# Editing a minibinder against a hemerythrin-like domain-containing protein

The target is a hemerythrin-like domain-containing protein.

Target sequence: MVIRESGLLFRGYNLVHAKYHQTSDNGIDPDLRSGLLTALLNFAESAFSMNKVEYFEMKKFVISFIQDSILAHDSPEEEILIVYAIMDKERKIDKHISKVIVPSLKKVAQAFKRKYNGQNLSEISKFLEFKSTLAAIFGSDTKTVDQKLKGTFF

Starting binder, 90 residues: SELFRRFLEVFRELGLGGESPREILEGLARALVRGSRKPGVSERQVRRAFRLLKELVREALGDDPDYEDYVRIADEALRESLEAVRRRRQ

Predicted starting complex, target first:
């Protein structure tokens, strides 16, 4: 299973978005992606409350996400932080998402908060350096079979 | 109502992108079935979740010729979810 994209959303905008591979299709339009993630989160929260719903299968892809919270410098209260991964649709993904992807999403949230909680979250250019942390946390799930074989031998 | 309006917008946009209402509904229903298997989820919560889903279907797809099929998909997923909760309590 290969993660194609991952990122963090805050107040409807991307703090970070990383694209690791081009999908066989063009993927989800960025504005539709933000709207979809917000709608899916709101639905999941209304139905079961926090983090009971881990992913949605669509026609061509799977979106996994979690909700966490983060404090911005201009607010007295923590606000919703969405962390997500978009991957190709493959059979029998449920176990991998529960055991690997969701825990990795939680690690991403914690790593981001550890570095940036309480800061100005509108200065998104400084978050470009976090893309390497995203890739490292997901590890081999961002790599094709060929990339995994190269990394093993080199 | 804000939730339902957002979903109506998303359904329309995904339809333009090639996703069908049936595929979206199946994805939502399957997500609720998986959610119902999590610890601490009660039968009352499951019934509330599927009431919300069916209300969304009615508002967004109530005029769709396949509406009865959509309701059937939701009801089957509800039954599966209730069975999962009941097995956990045993």

All structures and binding outcomes here are computed predictions, with no experimental measurements behind them.

## 1. p.Leu16Lys

The first candidate changes Leu16 in the binder's helix 1, which makes no steady contact with the target. For predicted binding, the edit is inconsequential, and the starting design remains the current lead. Lysine finds no regular partner either, which probably explains the indifference.

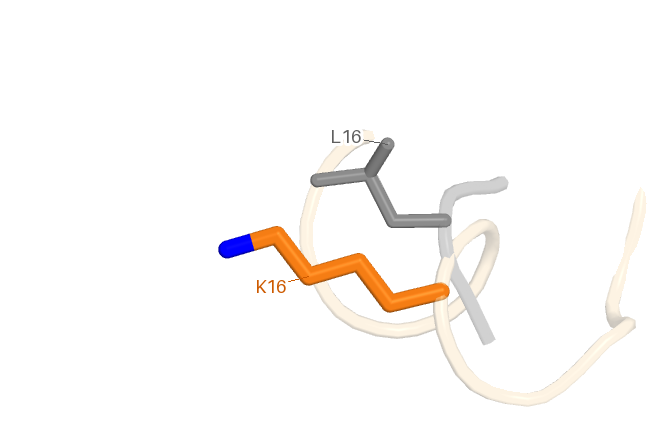
In close-ups the old side chain is gray, the new one orange and target residues blue; for p.Leu16Lys, no target residue is near enough to draw. Only one of the repeated predictions is pictured each time, with dashes for its possible hydrogen bonds; only those that persist from model to model count as bonds in the text.

## 2. p.Ala31Gly

Binder Ala31, in helix 2, grazes target Val53 and Tyr55. The glycine form is predicted to perform better and becomes the current lead. Gly31 also brushes target Phe56, while binder Leu14 picks up target Phe61 and binder Val46 reaches target Phe48, though some helix 1 packing is lost. Removing the methyl may let helix 2 settle against the target's strand.

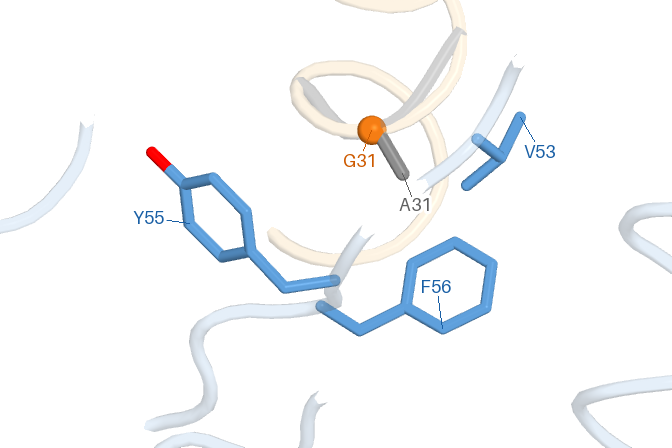
p.Ala31Gly with target Val53, Tyr55 and Phe56.

## 3. p.Pro39Trp

Pro39, in the binder loop after helix 2, hydrogen-bonds through its backbone to target Lys52. Swapping in tryptophan is expected to leave a far weaker binder, so proline stays. The complex cannot be modelled reliably, so the reason is a guess: proline may hold the loop in a shape that a bulky, less constrained residue cannot keep.

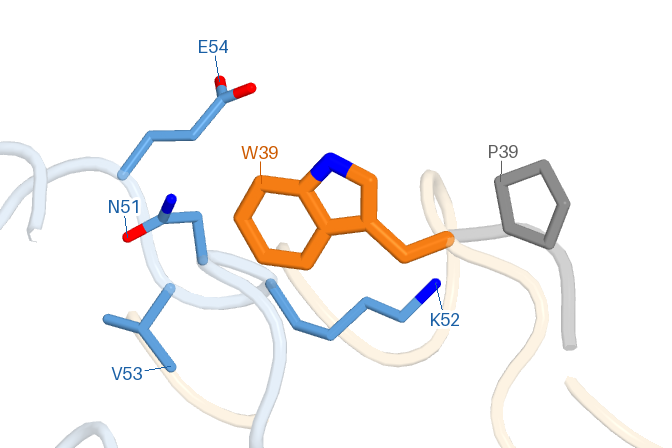
p.Pro39Trp laid onto the earlier pose, with target Asn51, Lys52, Val53 and Glu54.

## 4. p.Leu14Phe

Leu14, in binder helix 1, rests against target Leu36, Met58 and Phe61. Phenylalanine is predicted to be detrimental to binding and is not kept. It retains only Leu36, which suggests that a rigid ring fits this hydrophobic spot less well than a branched chain.

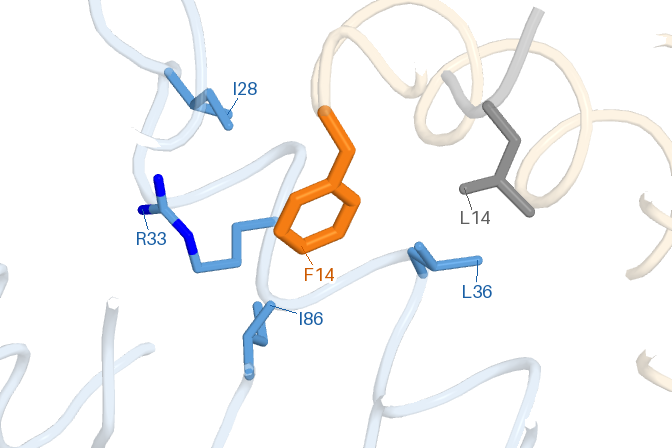
p.Leu14Phe, the old binder laid onto the new pose, with target Ile28, Arg33, Leu36 and Ile86.

## 5. p.Glu13Asn and p.Ser36Asn

Binder Glu13, in helix 1, lies against target Leu32, and binder Ser36, in helix 2, skims target Phe48. The candidate bearing both asparagines is predicted to engage the target far less tightly and is dropped. Asn13 keeps its contact and Asn36 hydrogen-bonds to target Asn51, but some packing on target Phe48 and Phe61 disappears. Asparagine's low helix propensity could matter at either position; the pair does not tell us which.

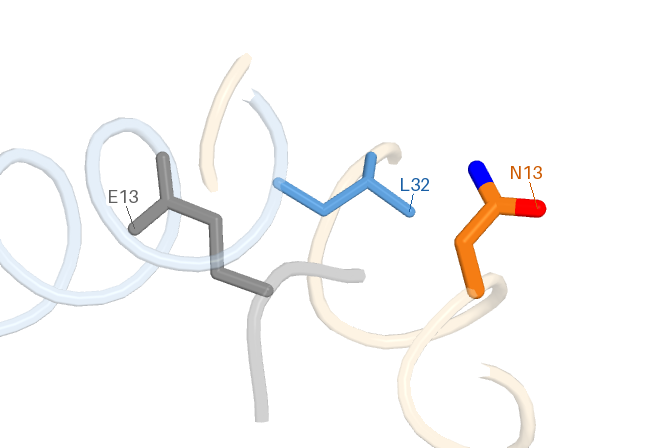
p.Glu13Asn, the old binder laid onto the new pose, with target Leu32.

## 6. p.Arg48Lys

Arg48, in binder helix 3, hydrogen-bonds to the backbone of target Ser46 and Ala47. The calculations indicate that lysine is neutral toward complex formation, and the current lead stands. Lys48 only grazes Ser46, so those bonds seem to be worth little, unless new packing of binder Phe7 on target Asn42 compensates.

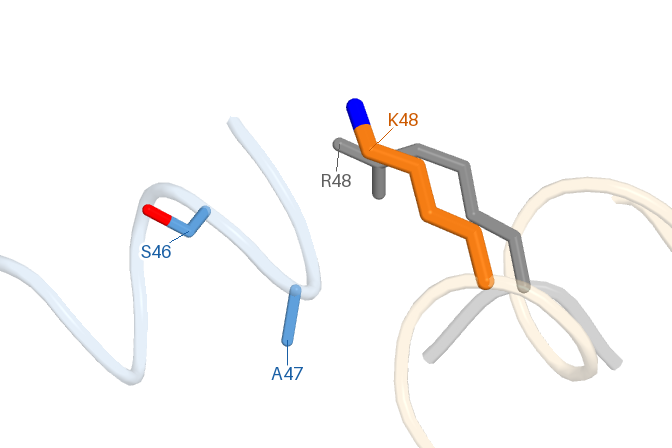
p.Arg48Lys with target Ser46 and Ala47.

## 7. p.Lys38Tyr

Binder Lys38, in the loop after helix 2, lies along target Lys52 and Glu54 and forms a salt bridge with the latter. For predicted binding, tyrosine is very harmful, and lysine stays. Tyr38 still touches Lys52, but the salt bridge goes, as does the backbone hydrogen bond from binder Pro39. The charge pair probably helps anchor the whole loop.

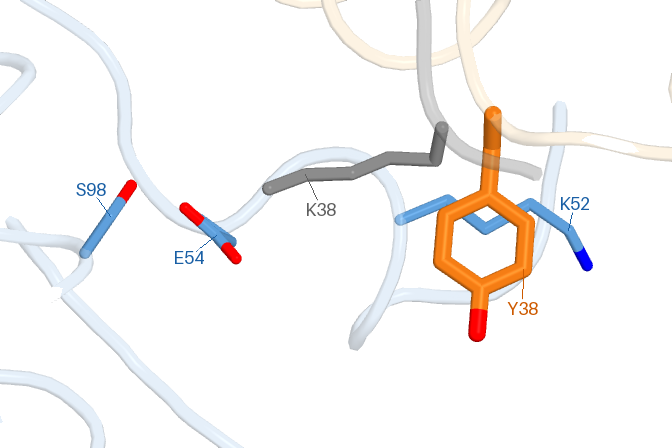
p.Lys38Tyr with target Lys52, Glu54 and Ser98.

## 8. p.Gly27His

Gly27, in binder helix 2, makes only glancing contact with target Phe56, Glu57 and Met58. The histidine form is predicted to perform better and becomes the current lead. His27 hydrogen-bonds to the backbone of target Glu57 and Lys59 and packs against Met58, which binder Glu19 gives up. The imidazole seems to fill a vacancy while satisfying exposed backbone groups where the target's strand ends.

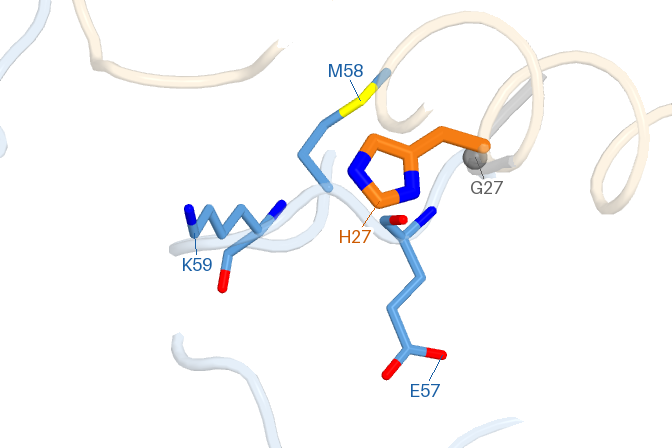
p.Gly27His with target Glu57, Met58 and Lys59.

## 9. p.Phe7Trp and p.Leu52Lys

Binder Phe7, in helix 1, sits on target Phe43, and binder Leu52, in helix 3, covers target Ser46 and Ala47. Swapping in tryptophan and lysine is expected to leave a weaker binder, so neither is kept. Trp7 has no steady contact, Lys52 of the binder keeps only Ala47, and other helix 1 contacts fall away. Extra bulk or a charge on this largely nonpolar face could each be responsible.

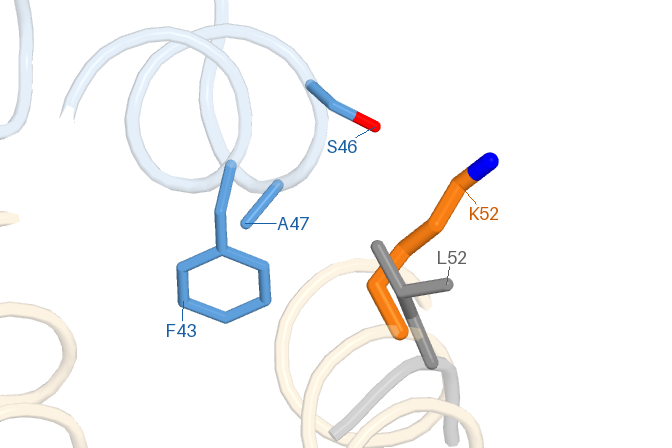
p.Leu52Lys with target Phe43, Ser46 and Ala47.

## 10. p.Arg34Asp and p.Leu56Glu

Arg34, in binder helix 2, packs against target Tyr55 and hydrogen-bonds to its side chain and backbone. Binder Leu56, in helix 3, touches target Phe43. Together the edits are predicted to be highly detrimental and are discarded. Asp34 still hydrogen-bonds to Tyr55 but loses the packing and the backbone bond, and Glu56 lets go of Phe43. Aspartate looks too short and glutamate too polar, though their effects cannot be separated.

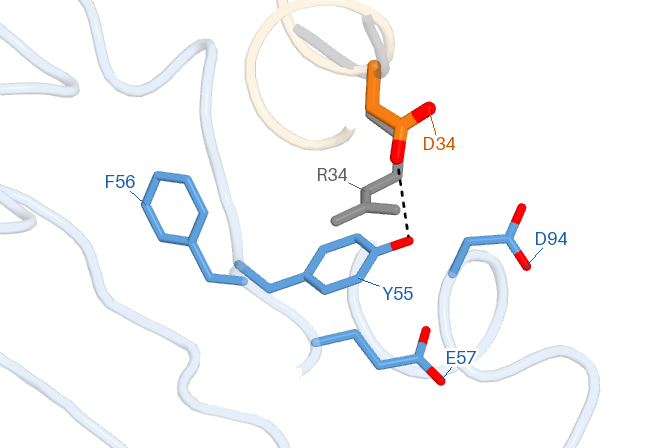
p.Arg34Asp with target Tyr55, Phe56, Glu57 and Asp94.

## 11. p.Gly17Phe

Gly17, at the end of binder helix 1, brushes target Lys60. The binder bearing phenylalanine is predicted to engage the target far less tightly, and glycine stays. The ring reaches target Phe61, but binder Glu23 and His27 lose their hold on target Lys59. Accommodating it may distort the turn into helix 2.

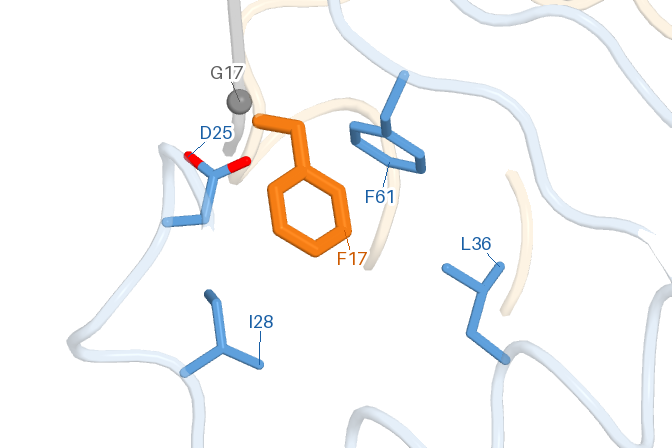
p.Gly17Phe with target Asp25, Ile28, Leu36 and Phe61.

## 12. p.Arg6Asp and p.Gly35Ala

Binder Arg6, in helix 1, leans on target Ala39, while binder Gly35, in helix 2, hardly reaches target Phe48, Lys52 and Val53. The calculations indicate that the pair favors complex formation, and this candidate becomes the current lead. Asp6 keeps Ala39 and adds packing and a hydrogen bond with target Asn42. Ala35 turns its position's glancing contacts into proper packing, although binder Ser36 leaves Phe48. A well-placed acceptor and a cavity-filling methyl are both plausible gains, and neither is tested alone.

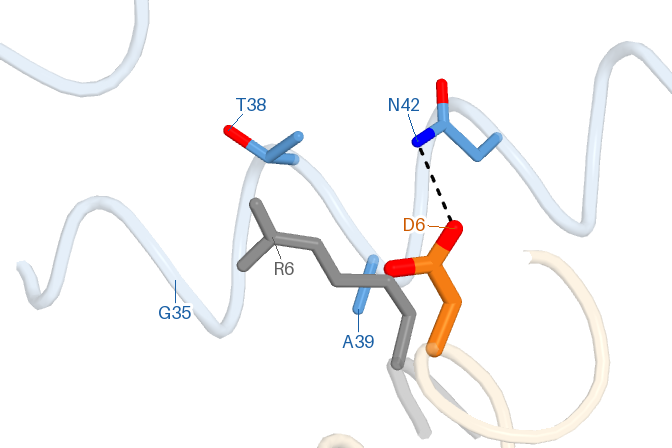
p.Arg6Asp with target Gly35, Thr38, Ala39 and Asn42.

## 13. p.Gly17Phe and p.Ala74Val

Binder Gly17 still skims target Lys60, and binder Ala74, in helix 4, has no steady target contact. For predicted binding, the combination is harmful, and both edits are dropped. Phe17 now lands on target Ile28, Val74 gains no partner, and binder Val46 loses target Phe48. Given candidate 11, phenylalanine is the likelier cause, though valine may contribute.

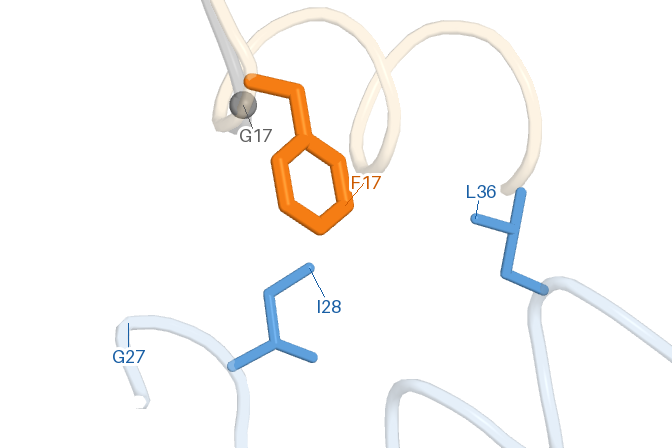
p.Gly17Phe with target Gly27, Ile28 and Leu36.

## 14. p.Leu3Tyr and p.Ala35Trp

Leu3, early in binder helix 1, touches target Ser46, and binder Ala35 nestles among target Phe48, Lys52 and Val53. This form is predicted to perform far worse than the current lead and is set aside. No trustworthy pose emerges. A space that suits alanine may well be too small for tryptophan, but the tyrosine cannot be ruled out.

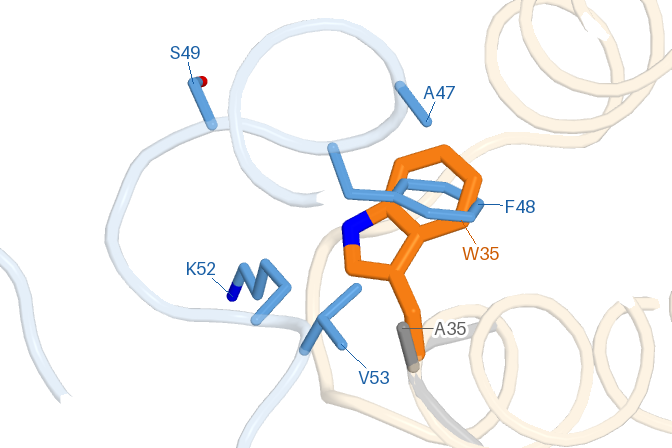
p.Ala35Trp laid onto the earlier pose, with target Ala47, Phe48, Ser49, Lys52 and Val53.

## 15. p.Glu9Phe

Glu9, in binder helix 1, rests against target Ala39. Swapping in phenylalanine is expected to leave an equally good binder, so glutamate stays. The ring moves to target Gly35 and Leu36 while binder Glu13 loses Leu36, which looks like an even trade.

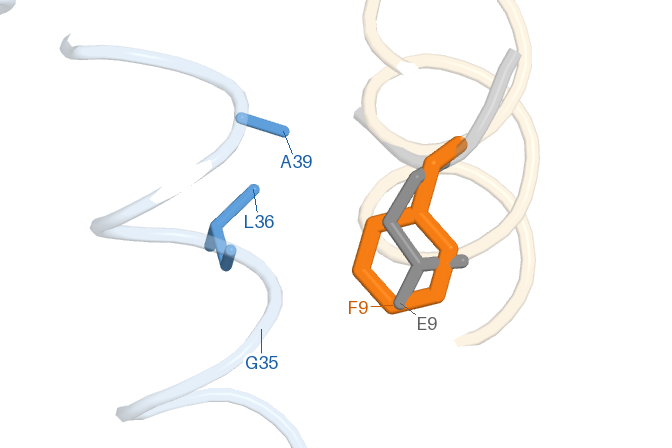
p.Glu9Phe with target Gly35, Leu36 and Ala39.

## 16. p.Leu16Lys

Binder Leu16 still has no steady target contact in the current lead. Lysine is again predicted to be neutral for binding and is not carried forward. It merely brushes target Leu32, as befits a position at the margin of the interface.

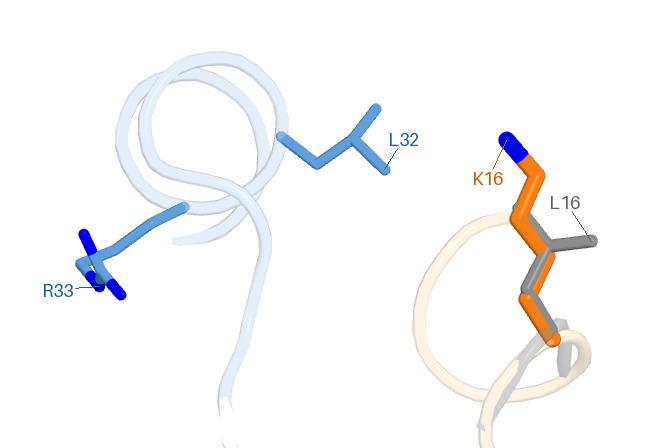
p.Leu16Lys with target Leu32 and Arg33.

## 17. p.Gly18Asp

Gly18, in the binder loop between helices 1 and 2, grazes target Lys59. The binder bearing aspartate is predicted to engage the target far less tightly, and glycine is retained. Asp18 forms no salt bridge with that lysine, and helix 1 contacts rearrange: binder Phe7 and Phe11 gain packing, while binder Leu3 and Asp6 lose contacts, including the hydrogen bond to target Asn42. The turn may need backbone angles that come easily only to glycine.

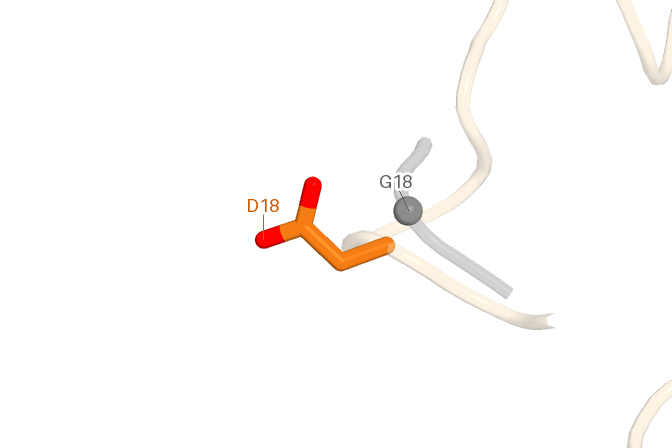
p.Gly18Asp, with no target residue near enough to draw.

## 18. p.Glu9Leu

This candidate revisits binder Glu9, which lies against target Ala39. The calculations indicate that leucine disfavors complex formation, so the current lead stands. Leu9 leaves Ala39 and only skims target Leu36. Unlike phenylalanine, it apparently gives up a contact without finding a real replacement.

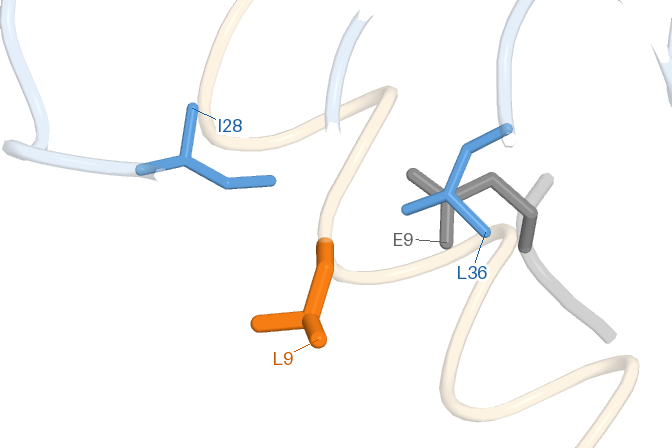
p.Glu9Leu, the old binder laid onto the new pose, with target Ile28 and Leu36.

## What the target wants from a binder

The best design is candidate 12, carrying p.Arg6Asp, p.Gly27His, p.Ala31Gly and p.Gly35Ala. It is predicted to bind far better than the starting design, and its interface is modelled with confidence.

Final sequence: SELFRDFLEVFRELGLGGESPREILEHLARGLVRASRKPGVSERQVRRAFRLLKELVREALGDDPDYEDYVRIADEALRESLEAVRRRRQ

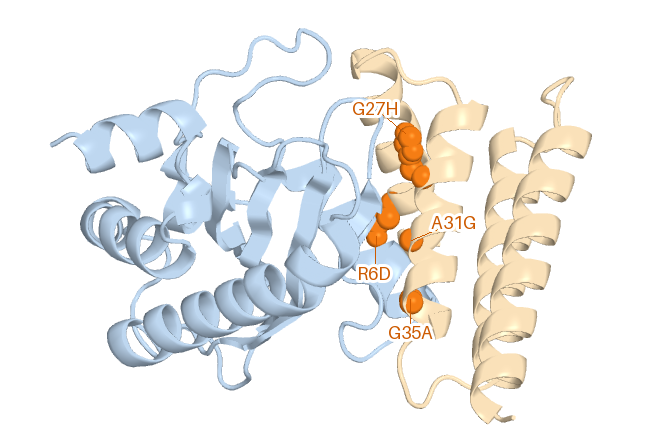
The final complex, target pale blue and binder pale orange, with side chains that differ from the start as orange spheres.

The predictions favor a closely fitted hydrophobic face. Binder Phe7, Leu28, Leu32, Leu53 and Leu56 gather on target Phe43; binder Val10 and Leu14 cover target Leu36; and binder Leu32, Ala35, Val41, Val46 and Ala49 surround target Phe48. Many of these are never edited, so their role is inferred from the modelled contacts.

Along the target's strand and adjoining loops, the predictions favor small residues at binder positions 31 and 35, flanked by polar side chains with specific partners: His27 for the backbone of target Glu57 and Lys59, Arg34 for target Tyr55, and Lys38 for target Glu54. Binder Asp6 suits target Asn42, although its benefit is seen only together with Ala35.

The predictions argue against replacing binder Gly17, Gly18 or Pro39, removing the charge at 38, or putting phenylalanine at 14. Paired edits also caution against larger aromatics at 3, 7 and 35, charges at 52 and 56, aspartate at 34, and asparagines at 13 and 36. Lysine is tolerated at 16 and 48, and position 9 accepts phenylalanine but not leucine, so hydrophobicity alone brings no predicted gain there.